The target is a bacterial YdhG-like domain-containing protein.

Target sequence: MADAKTKPTAASVDEYLASRATAQQLVDCHAIMAICARVTGHPPVMWGPSIVGFGSYSYRYDSGHSGTSCLTGLAVRGKELVVYLMVEDPAQMELLTRLGKHRRTAACLYLKRLADVDTAVLEQLIAASVADLQRRYPGATPA

Starting nanobody, numbered sequentially along the chain: DVQLVESGGGLVQPGGSLRLSCAASESISRLYLMAWYRQGPGEQRELVAVITQSGLTNYADSVKGRFTISRDNAKNMVYLLMSNLRPEDTAVYYCNRDENGPWGQGTQVTVSS

Every structure and every effect on binding described here comes from computation, not measurement.

Q: What happens when the binder's CDR1 loop takes a swap of tyrosine 32 to proline?

A: The variant ranks better and becomes the current lead. Tyr32 has no lasting contact with the target, and Pro32 only grazes the target's His30. Proline restricts the backbone, so the gain may come from loop shape.

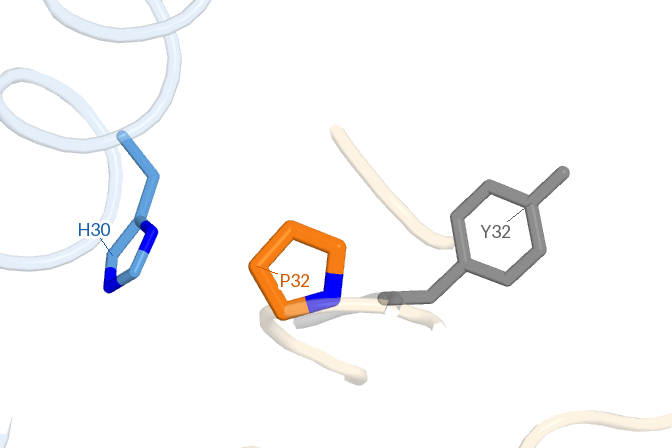
Tyrosine 32 to proline near target His30, with the old side chain gray, the new one orange and the target blue. Each close-up shows one of several predicted models, with close polar atoms joined by dashes; the text goes by what most predictions agree on, which may be fewer bonds.

Q: How does the binder fare with leucine 33 to serine, valine 50 to phenylalanine and threonine 52 to asparagine?

A: It ranks far worse, so the swaps are dropped. In the current lead, Leu33 rests on target Val27 and His30, Val50 on target Ala23 and Leu26, and Thr52 hydrogen-bonds to target Asp14. The variant cannot be placed reliably. Lost hydrophobic contact or crowding could be responsible, but no swap can be singled out.

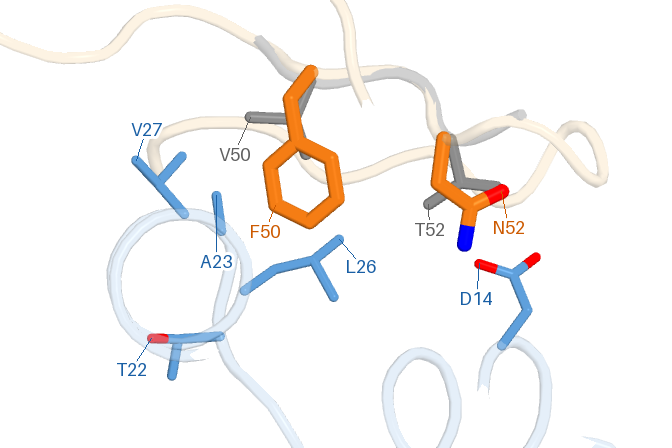
Valine 50 to phenylalanine and threonine 52 to asparagine, overlaid on the earlier pose near target Asp14, Ala23 and Leu26.

Q: What about proline 32 to alanine, leucine 33 to valine and threonine 52 to tryptophan?

A: The predicted effect is strongly negative, and the current lead stands. No dependable binding arrangement emerges. The swaps shorten the side chain facing target Val27 and His30 and put a large ring where threonine meets target Asp14 and Leu26; either might spoil the fit.

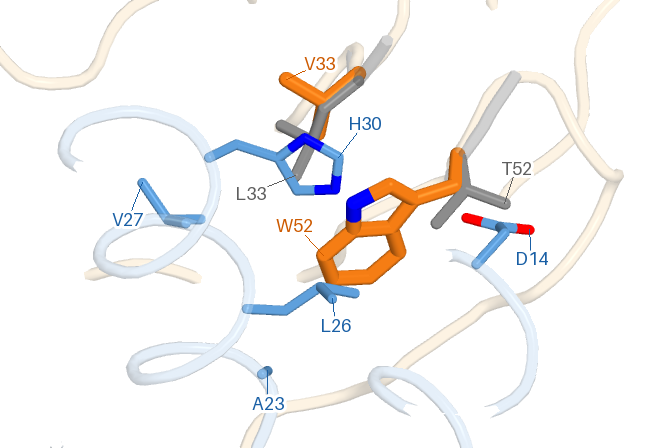
Threonine 52 to tryptophan and leucine 33 to valine, overlaid on the earlier pose near target Asp14, Leu26, Val27 and His30.

Q: What follows from arginine 30 to glycine, threonine 52 to leucine and aspartate 98 to asparagine?

A: This variant ranks higher, and all three swaps are kept. In CDR2, Leu52 still lies against target Asp14 but cannot make threonine's hydrogen bond, while the binder's Ser54 gains close contact with that aspartate. Binder positions 30 and 98 have no stable target contact before or after. The credit belongs to the set.

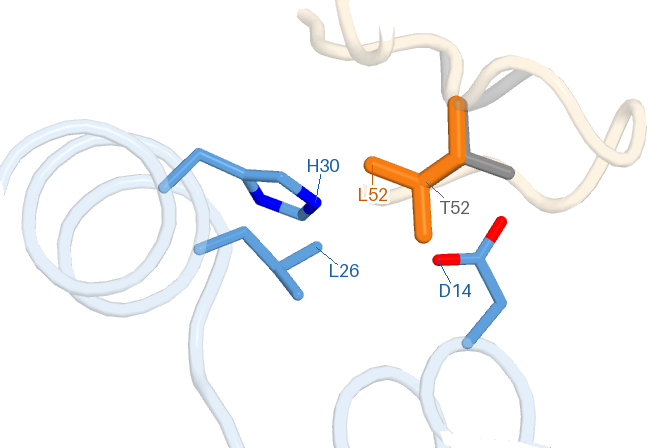
Threonine 52 to leucine, with target Asp14, Leu26 and His30.

Q: Does leucine 31 to isoleucine in CDR1 make a difference?

A: It is expected to help and joins the current lead. Neither side chain consistently touches the target, so contacts do not explain the gain. Isoleucine branches closer to the backbone and might steady the loop.

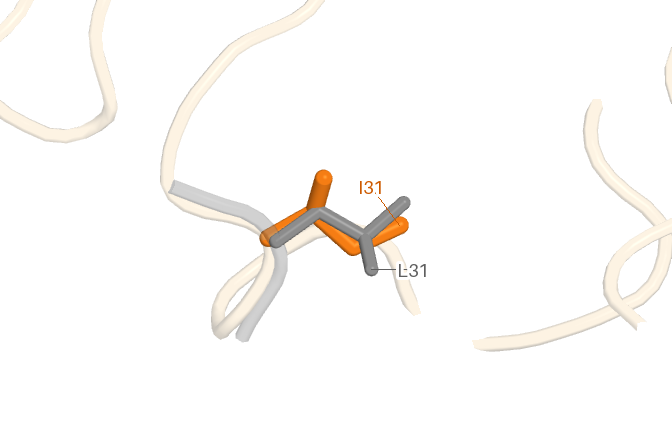
Leucine 31 to isoleucine, with no target residue near enough to draw.

Q: How do leucine 33 to glutamate, asparagine 58 to tyrosine and glutamate 99 to arginine perform together?

A: They rank far lower and are discarded. In the current lead, Asn58 hydrogen-bonds to the backbone of target Ala21, and Glu99 in CDR3 forms a salt bridge with target Arg113. The variant has no trustworthy placement. Plausibly, Arg99 repels that target arginine, Tyr58 is too large to keep the hydrogen bond, or Glu33 brings charge to a hydrophobic patch.

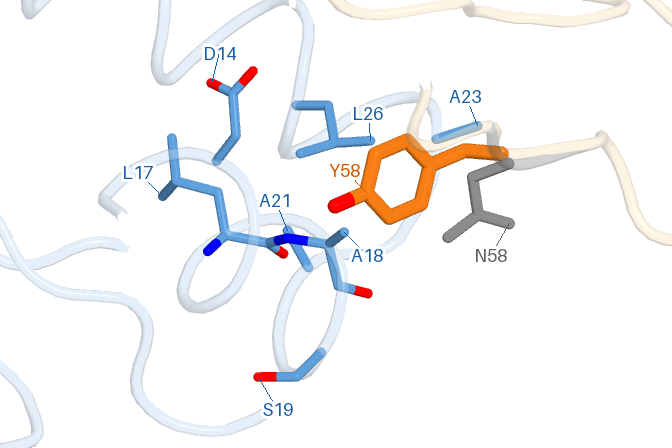
Asparagine 58 to tyrosine, overlaid on the earlier pose near target Ala18, Ala21 and Ala23.

Q: What does leucine 52 to phenylalanine do alone?

A: It is expected to hurt badly, so leucine stays. Leu52 sits against target Asp14, whereas with Phe52 the modelled complex becomes uncertain. Both residues are hydrophobic, which suggests that the ring's size or rigid shape is the problem.

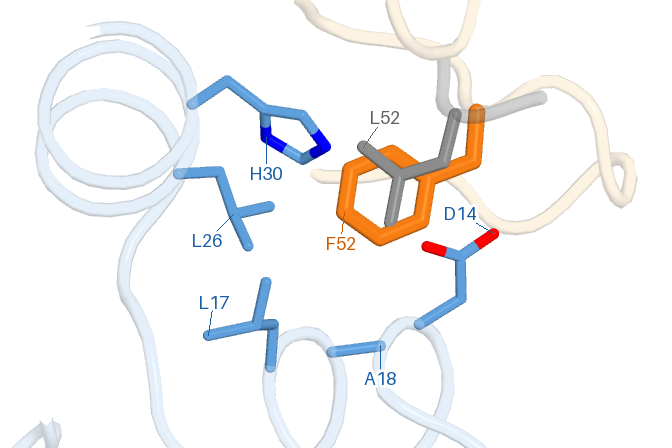
Leucine 52 to phenylalanine, with target Asp14, Leu17, Ala18, Leu26 and His30.

Q: And glycine 101 to alanine in CDR3?

A: The variant ranks worse and is set aside. Neither residue holds a target contact. Elsewhere, binder Asn58 gains contact with target Leu26, but binder Ser54 loses its backbone hydrogen bond to target Asp14. Glycine's flexibility may indirectly help the binder seat itself.

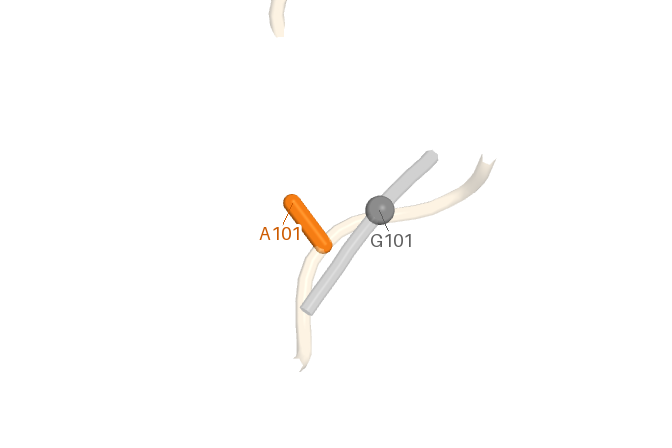
Glycine 101 to alanine, with no target residue near enough to draw.

Q: What comes of leucine 33 to lysine, serine 54 to alanine and asparagine 58 to aspartate?

A: The predicted effect is sharply negative, and none is kept. Without a reliable complex, the causes can only be inferred. Ala54 lacks the hydroxyl that bonds to target Asp14, Asp58 lacks the amide that can donate a hydrogen bond to target Ala21, and Lys33 replaces a hydrophobic contact with a charge.

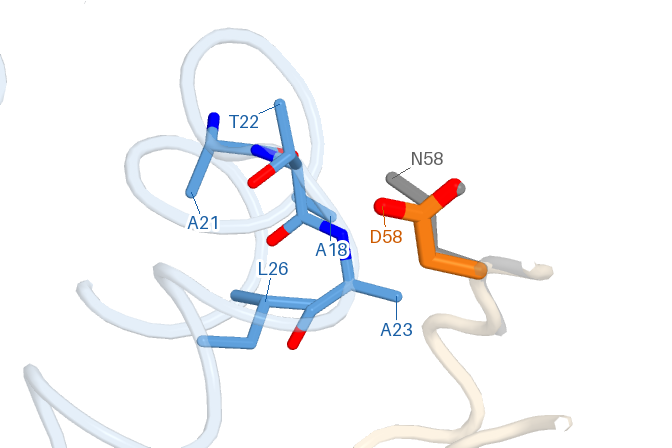
Asparagine 58 to aspartate, overlaid on the earlier pose near target Ala21, Thr22 and Ala23.

Q: Where do proline 32 to asparagine, leucine 52 to tyrosine and leucine 56 to tyrosine leave the binder?

A: It ranks far lower, leaving the current lead in place. Each new residue makes a hydrogen bond: Asn32 to target Asp14, Tyr52 to target His30, and Tyr56 to the backbone of target Ala18. However, binder Ser54 loses its hydrogen bonds to Asp14, binder Val50 leaves target Leu26, and position 56 no longer covers target Asp14 and Glu15. The new bonds apparently do not repay these losses.

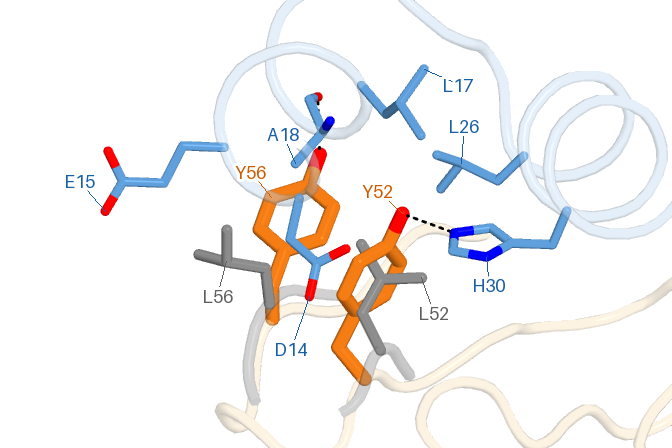
Leucine 52 to tyrosine and leucine 56 to tyrosine near target Asp14, Glu15, Ala18 and His30.

Q: What is the effect of leucine 33 to alanine by itself?

A: This swap ranks far worse and is not adopted. Leu33 spans target Leu26, Val27 and His30, while alanine keeps none of those contacts. Binder Leu52 also comes away from target Asp14, and Ser54 loses its hydrogen bonds there. Despite new contacts from binder Pro32, Val50 and Glu99, the wider interface seems to depend on leucine filling this spot.

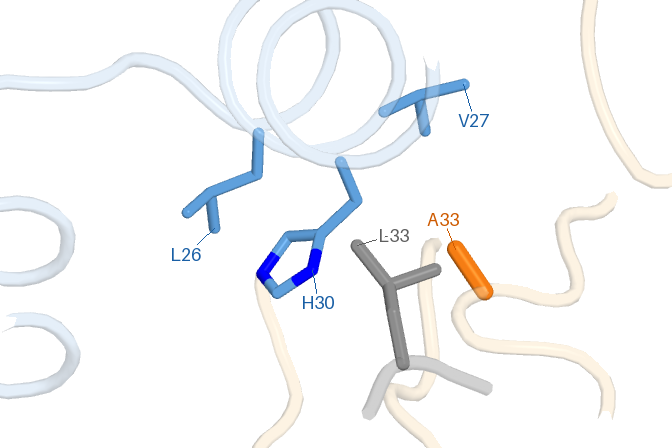
Leucine 33 to alanine, with target Leu26, Val27 and His30.

Q: How about leucine 33 to arginine, leucine 52 to phenylalanine and asparagine 58 to methionine?

A: Together they are expected to hurt greatly, and the current lead is unchanged. No convincing complex is predicted. Phe52 is already unfavorable alone, so any added cost is unclear, whether from charge beside target Leu26 and Val27 or from losing the hydrogen bond to target Ala21.

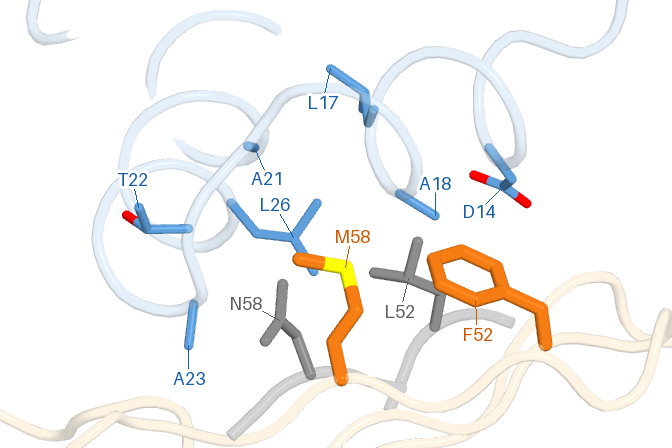
Asparagine 58 to methionine and leucine 52 to phenylalanine near target Asp14, Ala21, Ala23 and Leu26.

Q: What happens with glutamine 53 to arginine, threonine 57 to serine and asparagine 100 to lysine?

A: The predicted effect is positive, and this variant becomes the current lead. Lys100 hydrogen-bonds to target Thr119, whereas the shorter asparagine has no regular partner, and binder Pro32 settles against target His30. Arg53, like glutamine, only brushes target Asp14, and position 57 stays out of steady contact. The new bond or the extra positive charge near acidic target residues may help, but no swap is isolated.

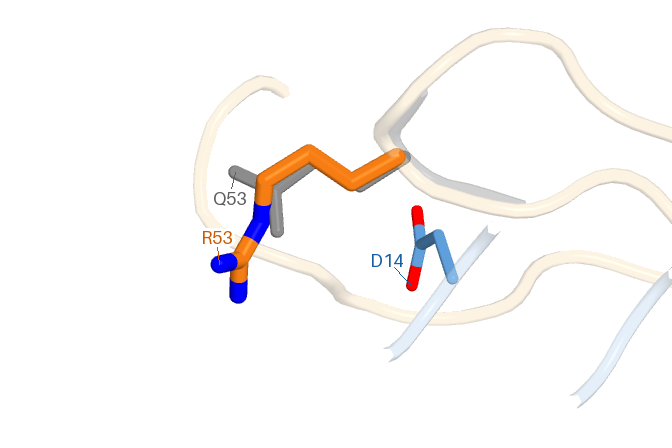
Glutamine 53 to arginine, with target Asp14.

Q: How does a variant with leucine 33 to tryptophan, tyrosine 59 to isoleucine and glutamate 99 to arginine compare?

A: It ranks far lower and is dropped. Trp33 touches target Val27 and His30 but misses Leu26. Arg99 keeps contact with Val27 but lacks glutamate's salt bridge to target Arg113 and hydrogen bond to target Gln24. Position 59 only skims target Ala23 either way. Binder Pro32 and Leu47 also lose contacts, suggesting a broadly poorer fit.

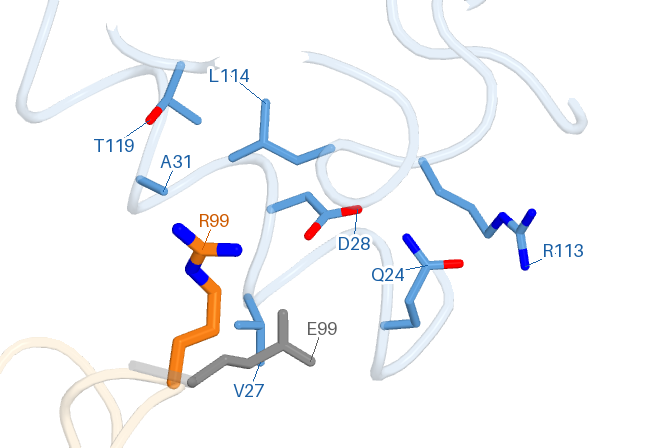
Glutamate 99 to arginine near target Gln24, Val27, Asp28 and Arg113.

Q: What does leucine 33 to aspartate do alone?

A: The predicted effect is strongly negative, so leucine remains. Leu33 nestles against target Leu26, Val27 and His30, but the aspartate variant cannot be positioned with confidence. A short, charged side chain probably covers this patch poorly and is costly to strip of water.

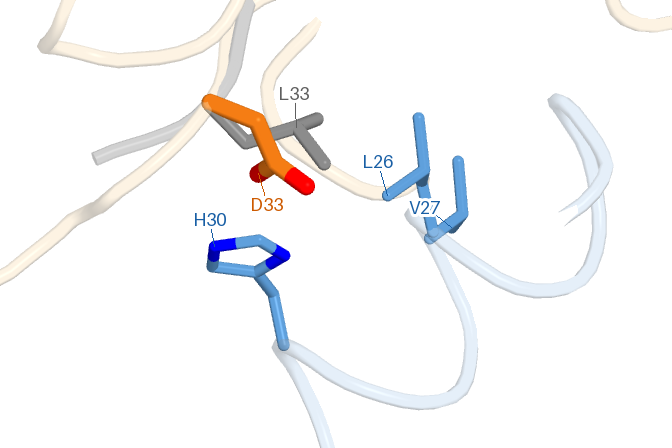
Leucine 33 to aspartate, overlaid on the earlier pose beside target Leu26, Val27 and His30.

The best design overall carries Gly30, Ile31, Pro32, Leu52, Arg53, Ser57, Asn98 and Lys100. It ranks far better than the start, and its interface is confidently predicted.

Final sequence: DVQLVESGGGLVQPGGSLRLSCAASESISGIPLMAWYRQGPGEQRELVAVILRSGLSNYADSVKGRFTISRDNAKNMVYLLMSNLRPEDTAVYYCNRNEKGPWGQGTQVTVSS

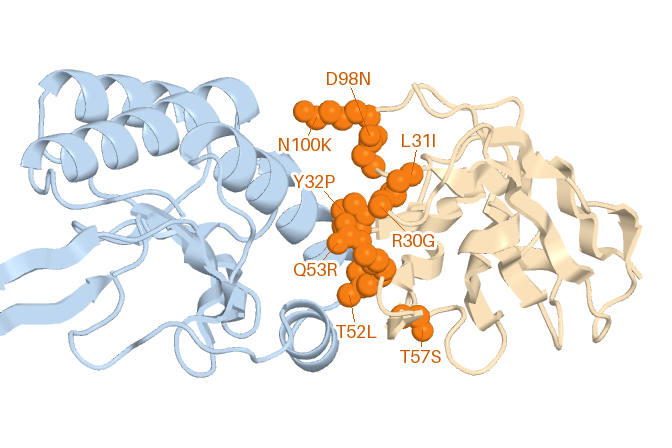
The final complex, with the target pale blue, the binder pale orange and the changed side chains as orange spheres.

On this mostly helical site, the predictions favor an aliphatic core with a polar rim. Binder Leu33 covers target Leu26, Val27 and His30, supported by Pro32 on His30 and by framework Leu47 and CDR2 Val50 around target Ala23. Binder Leu52 ends up spanning target Asp14, Leu26 and His30, while Leu56 lies along target Asp14, Glu15 and Ala18.

At the rim, they favor a small hydroxyl at binder position 54 for target Asp14, an amide at 58 for the target's Ala21 backbone, an acid at 99 for target Arg113 and Gln24, and lysine at 100 for target Thr119. These preferences rest on modelled contacts and combined swaps.

Single swaps argue against alanine or aspartate at binder position 33, phenylalanine at 52 and alanine at 101. More broadly, the predictions favor leaving Leu33 alone and avoiding aromatic rings at 52, since every variant with either kind of change ranks far worse.